The target is a Dot/Icm secretion system substrate from Legionella.

Target sequence: MSMSKEEREKKKQQELEIEEQNRKKTTIKPTNINKDWSKIVDDYKKQYGREPDEKNGALVFDSPEEVTKFFMAQATAKPPREFHCVYLGEDGKPMDKHVFSCGSGHLFQGSLKEIQDQIKNALKDDPENQNLKNGKAYIKSLINPTKDMRQSLSDMQSTSDETHSESHRNSMGSF

Starting minibinder sequence: QTEEERLNRELELLLEETFREMKAVMGRGAAERYHAEMKRHASQMSLKDAVDFANSMLSFQRFLRAAQQQ

The two are predicted to dock like this:
């Protein structure tokens, strides 16, 4: 069953529009976890012959094709790498859009909440993976630092229920 | 093996969906090249690792597509 002439012309026009979009730039900047960032930069330089932005260390990609090729290589890197980078908007400000690798061999991307869910799913298949556990804790600390504080207080309550009463007299006791 | 058949089916669906997203992001020609490269990587992995890899690439293509909404 062949397409009509009009259908072929419409599809060709759509493909030309996609190719035009293919020239949009993408900018990614490192964040707090960058144990392997120097290796990421070395790969970037080797693959594209470009330097990171001197002001913020950001990597600029000239098309979605460049981004796809680069991160497909990072997703298959041996040994797995540790890094966390963030997508910059057109205003140059960080977005809640991230690329995160915790050294487990997974490449996670999305909002912090989406990455949290991805790590939880990966842990279902590999619950003993220390890199995934560490990555989960890191992402959780970025989302909910107060929850970590609450858990710390709960742990202290468990260990201090017998301590000298003078210092804990005004507390509710076990919490 | 039922589990192996399930993972193979899942991998095939993920590869197909990723190809559609790549076409939307970078056009047919580039999508064909990187889909073939993706299949080559997946063929060198355990089936479980291939599914994880394909999921990561699908999520990444959807991420790139959303970024083009600017």
């Amino acid at each position: 069953m062949s397409m009509s002439k009009e259908e072929r012309e419409k599809k060709k026009q759509q493909e030309l529009e996609i190719e035009e979009q293919n020239r949009k730039k993408t900018t990614i900047k490192p964040t707090n976890i960058n144990k392997d960032w120097s290796k990421i930069v070395d790969d970037y330089k080797k693959q594209y012959g470009r330097e990171p932005d001197e002001k913020n260390g950001a990597l600029v990609f000239d098309s979605p094709e460049e981004v796809t090729k680069f991160f497909m290589a990072q997703a298959t890197a041996k040994p797995p790498r540790e890094f966390h980078c963030v997508y910059l908007g057109e205003d140059g400000k960080p977005m809640d859009k991230h690329v995160f690798s915790c050294g487990s061999g997974h490449l996670f991307q999305g909002s912090l909440k989406e990455i949290q869910d991805q790590i939880k799913n990966a842990l279902k298949d590999d619950p003993e993976n220390q890199n995934l556990k560490n990555g989960k804790a890191y992402i959780k600390s970025l989302i909910n630092p107060t929850k970590d504080m609450r858990q710390s207080l709960s742990d202290m309550q468990s260990t201090s229920d017998e301590t000298h009463s003078e210092s804990h007299r005004n507390s509710m006791g076990s919490f | 093996q039922t589990e192996e058949e399930r993972l193979n089916r899942e991998l095939e669906l993920l590869l197909e969906e990723t190809f559609r997203e790549m076409k939307a992001v970078m056009g047919r020609g580039a999508a064909e090249r990187y889909h073939a490269e993706m299949k080559r990587h997946a063929s060198q992995m355990s089936l479980k690792d291939a599914v994880d890899f394909a999921n990561s690439m699908l999520s990444f293509q959807r991420f790139l597509r959303a970024a083009q909404q600017q």

All structures and effects on binding described here are predicted by computer, not measured in a laboratory.

Q: H41, on the binder's second helix, rests against the target's M72 and T76. What does H41L do?

A: It is predicted to destabilize the complex severely, so the starting design stays. The variant cannot be placed reliably on the target, leaving no new contacts to inspect. Leucine might seem a natural partner for methionine, but added hydrophobicity alone is apparently not enough.

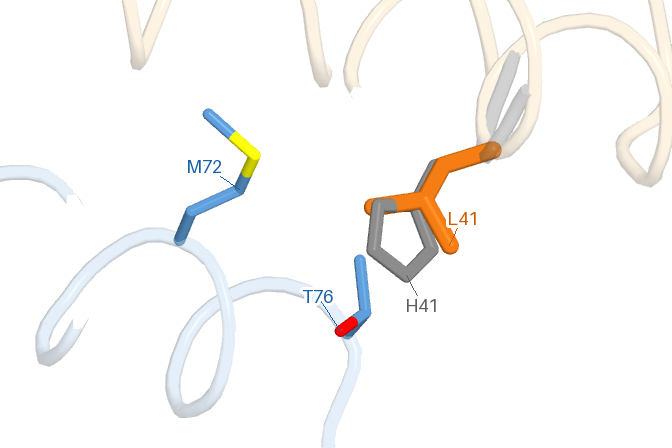
H41L laid onto the earlier pose, with the old side chain in gray, the new one in orange and target residues M72 and T76 in blue. Each close-up shows one of several predicted models, with close polar atoms joined by dashes; the text goes by what most predictions agree on, which may be fewer bonds.

Q: F63, on the binder's third helix, lies against target Y87, K97 and G110. What if F63Q accompanies H41L?

A: The pair ranks far lower than the starting design and is dropped. Again, no dependable binding arrangement emerges. Since H41L does this by itself, the variant says little about F63Q.

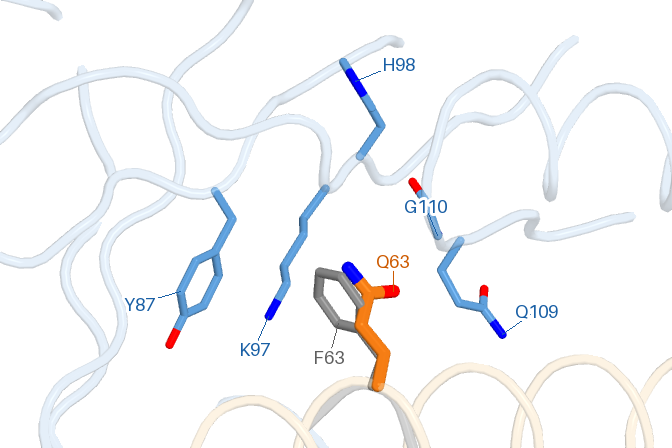
F63Q superimposed on the earlier pose, with target Y87, K97, H98, Q109 and G110.

Q: Y34, on the binder's second helix, hydrogen-bonds to target E65 and sits against E65, K69 and M72. How does Y34L fare?

A: It is predicted to stabilize the complex and becomes the best design so far. L34 gives up the hydrogen bond and the M72 contact, keeps E65 and K69, and reaches target T68. Elsewhere, binder M26 gains target P64 and binder F60 gains T68, while binder S59 leaves target Q109. The smaller leucine probably lets the helices settle together better. Even charged residues such as glutamate and lysine have nonpolar stems that a leucine can cover.

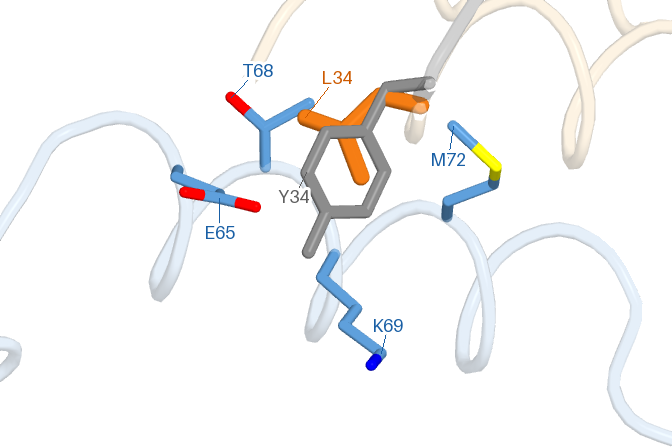
Y34L with target E65, T68, K69 and M72.

Q: With L34 in place, binder H41 still meets target M72 and T76, while Q44, further along the second helix, has no lasting target contact. What comes of H41L with Q44K?

A: The combination is predicted to be deleterious and is not kept. L41 touches the same residues as histidine and K44 finds no steady partner, but binder S56 loses a backbone hydrogen bond with target Q109. That loss may contribute, though it cannot be assigned to either substitution.

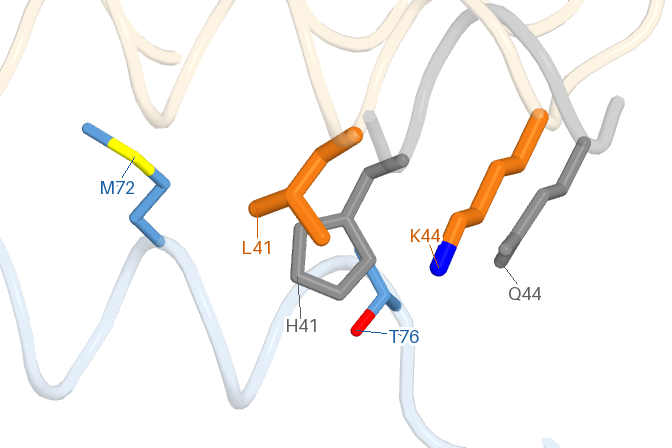
H41L and Q44K, shown with target M72 and T76.

Q: N55, on the binder's third helix, makes no consistent contact with the target. What is the effect of N55R?

A: The change is predicted to be neutral, and the Y34L design remains the best so far. R55 forms a salt bridge with target D125, and binder L34 picks up target M72. A salt bridge at the rim of an interface may gain little because both charges are already well served by water.

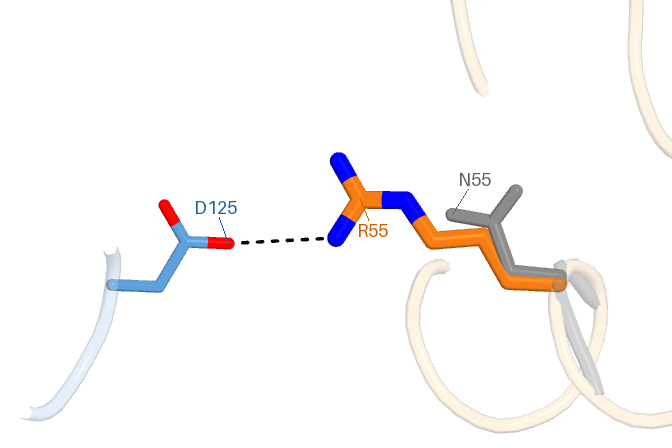
N55R with target D125.

Q: Q61, on the binder's third helix, hydrogen-bonds to target T68. What happens with Q61I?

A: The variant ranks far lower and is discarded. Its position on the target becomes uncertain. An isoleucine side chain cannot form hydrogen bonds and branches close to the backbone, so it plausibly removes the threonine's polar partner while fitting the space less well.

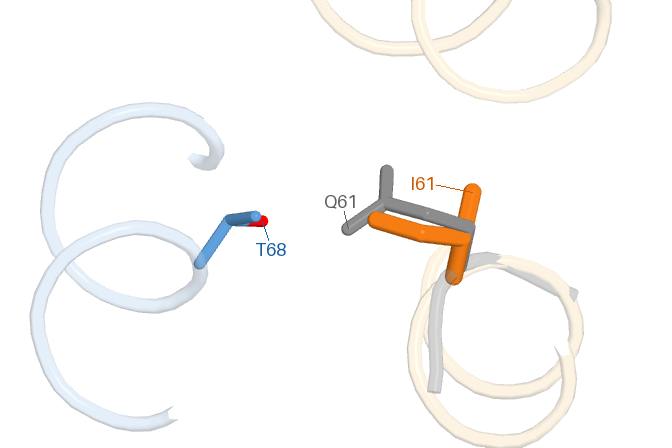
Q61I overlaid on the earlier pose, with target T68.

Q: Binder F63 now touches target Y87, K97, Q109 and G110, while binder N55 still has no regular partner. How do N55R and F63Q do together?

A: They are predicted to be strongly deleterious, and neither is carried forward. No trustworthy model of the complex results. Because N55R alone is neutral in this same design, F63Q is the likelier cause, perhaps because the design at this stage depends on the ring's broad contact.

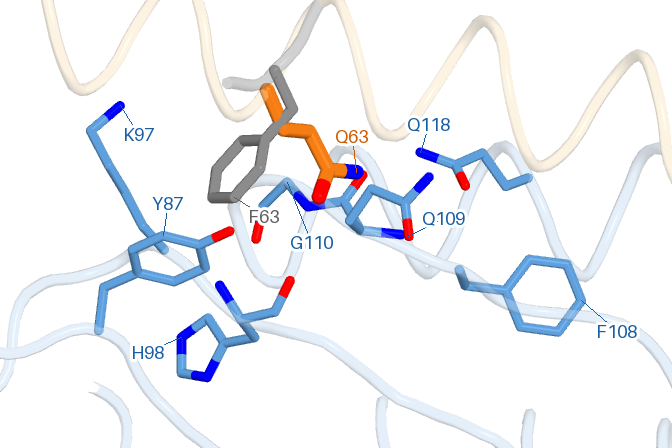
F63Q placed on the earlier pose, with target Y87, K97, H98, F108, Q109, G110 and Q118.

Q: What if H41L and Q61I are combined, replacing the binder histidine beside target M72 and T76 and the glutamine bonded to target T68?

A: A large destabilization is predicted, so the Y34L design stands. The binder shifts, with L41 retaining only M72 and I61 just grazing T68. Along the binder's third helix, F53 loses target A75, F60 loses target V67, and S56 loses its backbone hydrogen bond with target Q109. This fits the idea that Q61 helps position the helix, although the leucine may share the blame.

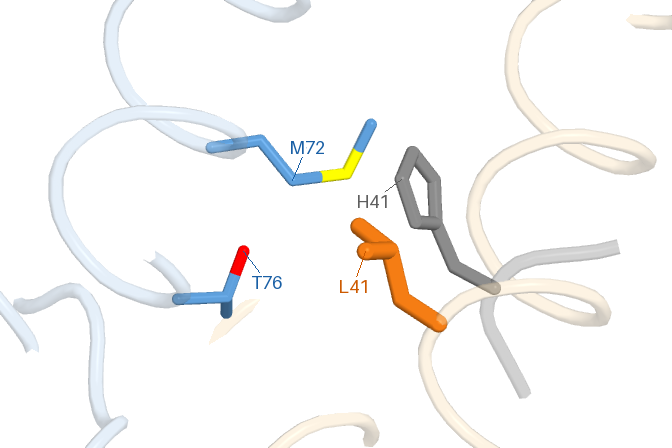
H41L with target M72 and T76.

Q: A24, on the binder's first helix, only brushes target I18 and Q21. What does A24I bring?

A: The ranking hardly moves, and alanine is retained. Isoleucine makes the same glancing contacts, which suggests that its extra bulk finds no pocket to fill.

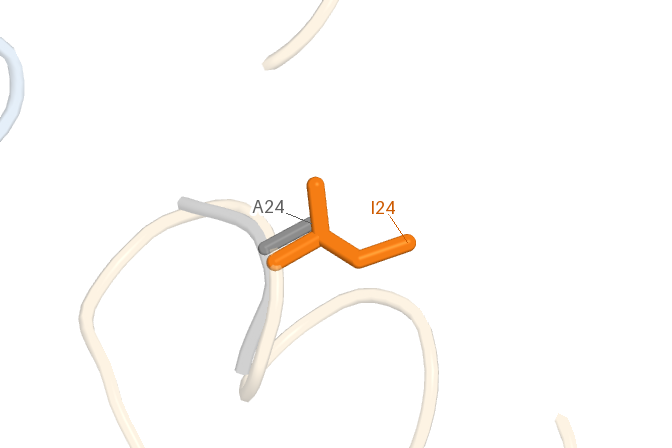
A24I, with no target residue near enough to be drawn.

Q: E37, on the binder's second helix, leans on target M72. How does E37L turn out?

A: It ranks far below the best design so far and is set aside. The prediction settles on no clear placement, so contacts cannot explain the drop. One possibility is that the glutamate's charge is useful near target K69 or within the binder itself.

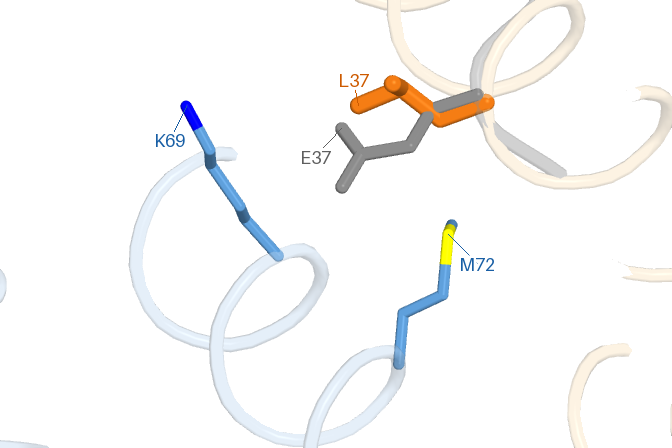
E37L superimposed on the earlier pose, with target K69 and M72.

Q: Binder G27, in the loop after the first helix, lightly touches target I18, and binder Q61 bonds to target T68. What follows from G27F with Q61H?

A: The pair is predicted to destabilize the complex greatly and is dropped. How it would sit on the target is unresolved. Glycine allows turns that a bulky residue can strain, and histidine has a different reach and shape from glutamine, so either substitution could be responsible.

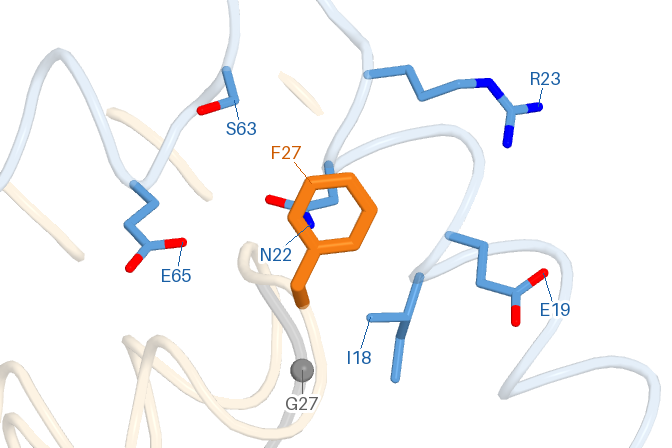
G27F laid onto the earlier pose, with target I18, E19, N22, R23, S63 and E65.

Q: Binder H41 contacts target M72 and T76, and binder Q68, near the end of the third helix, has a backbone hydrogen bond with target K24. What do H41Y and Q68Y do?

A: Together they are predicted to be beneficial, and both join L34 in the best design so far. Y41 keeps M72 and T76 and adds target A73. Y68 preserves the backbone bond, lies against target Q21, K24 and P64, and hydrogen-bonds to target T26. Binder V25 also gains a backbone hydrogen bond with Q21, and L34 reaches M72. Tyrosine offers a broad ring with a polar tip, which probably suits these partly polar surfaces, but the gain cannot be credited to either substitution alone.

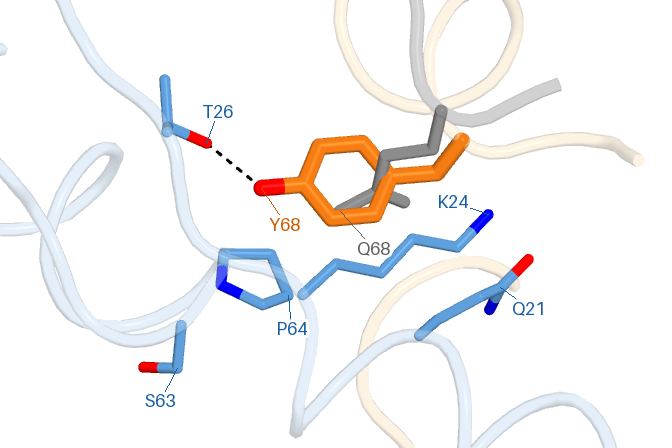
Q68Y with target Q21, K24, T26, S63 and P64.

Q: Binder Y41 now covers target M72, A73 and T76, and binder F63 covers target Y87, K97, Q109 and G110. What is the result of Y41L with F63Q?

A: The variant ranks about level with the best design so far and does not replace it. L41 loses A73 and Q63 keeps only Q109, while binder F60 gains a backbone hydrogen bond with Q109. The same leucine and glutamine are highly deleterious as a pair in the starting design, so L34 and Y68 may now supply enough support to tolerate them.

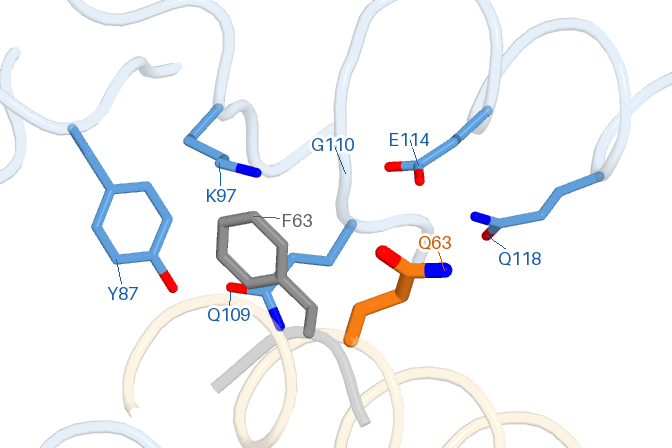
F63Q with target Y87, K97, Q109, G110, E114 and Q118.

Q: Binder N55 still lacks a steady target contact in the design carrying both new tyrosines. What does N55R do here?

A: It is again predicted to be neutral and is left out. This time R55 only skims target D125, further suggesting that this edge of the interface has little to offer an arginine.

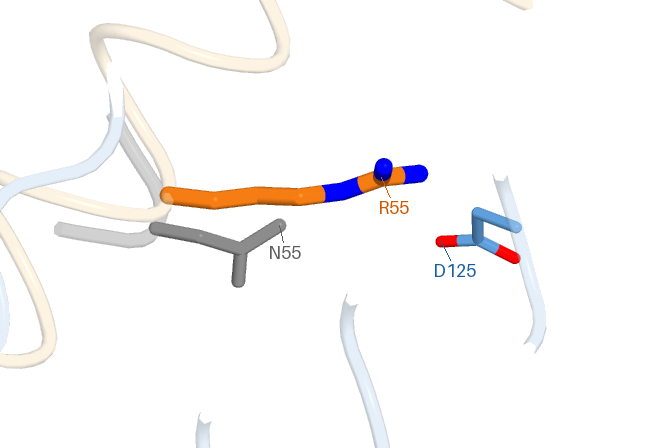
N55R shown with target D125.

Q: A30, early in the binder's second helix, sits against target E65, and binder F63 lies on the patch around target Y87 and Q109. How do A30F and F63Y fare?

A: They rank far lower and are rejected. The variant has no well-defined position on the target. A phenyl ring may be too large for the alanine's space, or the added hydroxyl at position 63 may be awkward to bury, and the two effects cannot be separated.

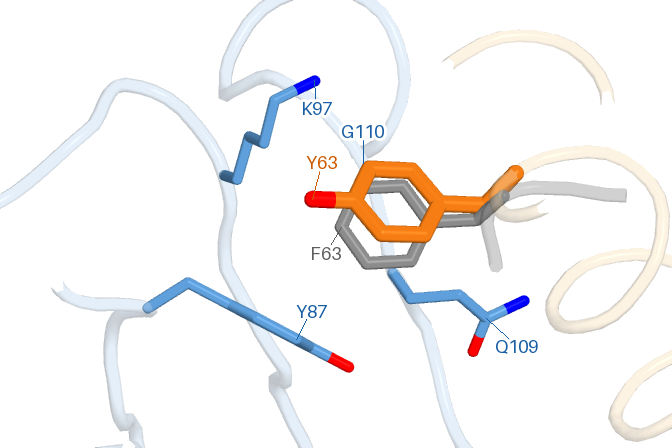
F63Y overlaid on the earlier pose, with target Y87, K97, Q109 and G110.

Q: F60, in the middle of the binder's third helix, contacts target V67, T68, F71 and Q109, while binder Y68 engages target Q21, K24, T26 and P64. What happens with F60L and Y68Q?

A: Little change in stability is predicted, and the best design so far is unchanged. L60 touches target T68, F71 and Y87, and Q68 keeps only Q21. Binder V25, Y41 and F63 also lose some contact, but binder D52 and S56 gain hydrogen bonds to target H106 and Q109, respectively, and binder K48 meets target D125. These gains may offset the losses.

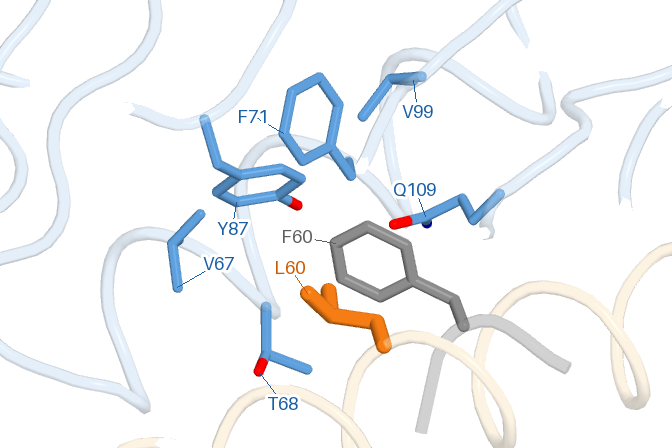
F60L with target V67, T68, F71, Y87, V99 and Q109.

Q: K23, on the binder's first helix, is in faint contact with target I18, and binder L34 nestles among target E65, T68, K69 and M72. What do K23M and L34H do?

A: The pair is predicted to be highly deleterious and is not adopted. M23 has no lasting target contact. H34 hydrogen-bonds to E65 and still touches K69, but loses T68 and M72. Binder M26 trades target P64 for T68, V25 loses its bond with target Q21, and Y41 loses target A73. As with tyrosine at position 34, a bond to E65 seems a poor exchange for leucine's fit, although K23M may also contribute.

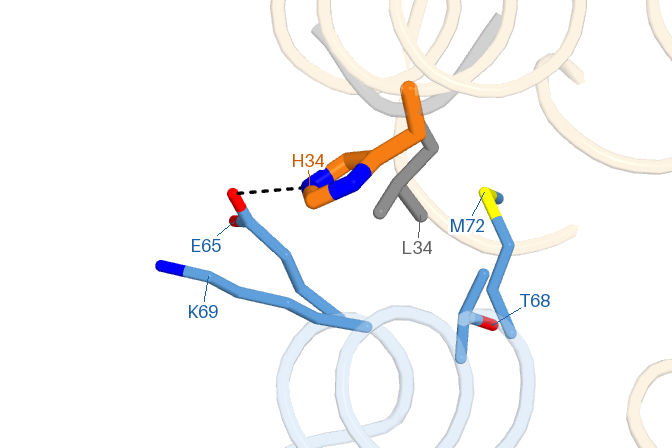
L34H with target E65, T68, K69 and M72.

The best design overall carries Y34L, H41Y and Q68Y. It ranks far higher than the start, and its interface is predicted with confidence.

Final sequence: QTEEERLNRELELLLEETFREMKAVMGRGAAERLHAEMKRYASQMSLKDAVDFANSMLSFQRFLRAAYQQ

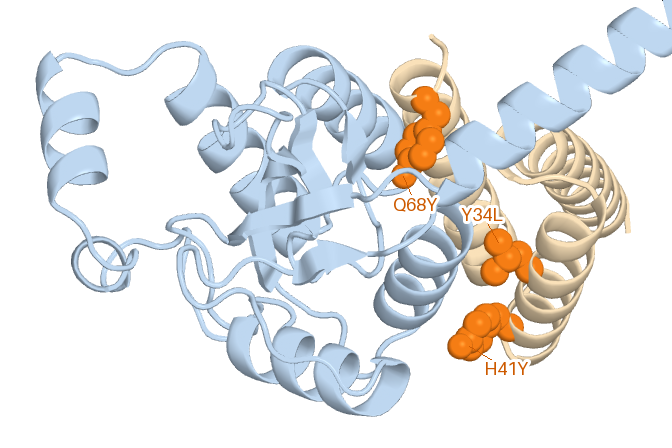
The whole final complex, with the target in pale blue, the binder in pale orange and the side chains that differ from the start as orange spheres.

The predictions favor a binder that covers the target helix from P64 to T76 with mostly nonpolar side chains. Binder L34, M38, Y41, F53 and M57 gather around target M72, while binder F60 and L64 cover target V67. The clearest preference is for leucine at binder position 34 over a ring that bonds to target E65. Tyrosines at binder positions 41 and 68 are favored as a pair, though each can be replaced in a variant that ranks about the same.

Polar contacts frame this surface. Binder Q61 bonds to target T68, and every variant that replaces it ranks far lower. The modelled complex also pairs binder R33 with target E65, and binder S56 with target L107 and Q109, although neither position is varied. Phenylalanine is the safest choice at binder position 63, where glutamine is tolerated only after improvements elsewhere.

The predictions argue against leucine in place of binder E37 and, less certainly because the evidence comes from paired substitutions, against bulky rings at binder G27 and A30. A larger side chain at binder position 24 or a positive charge at 55 brings no predicted gain.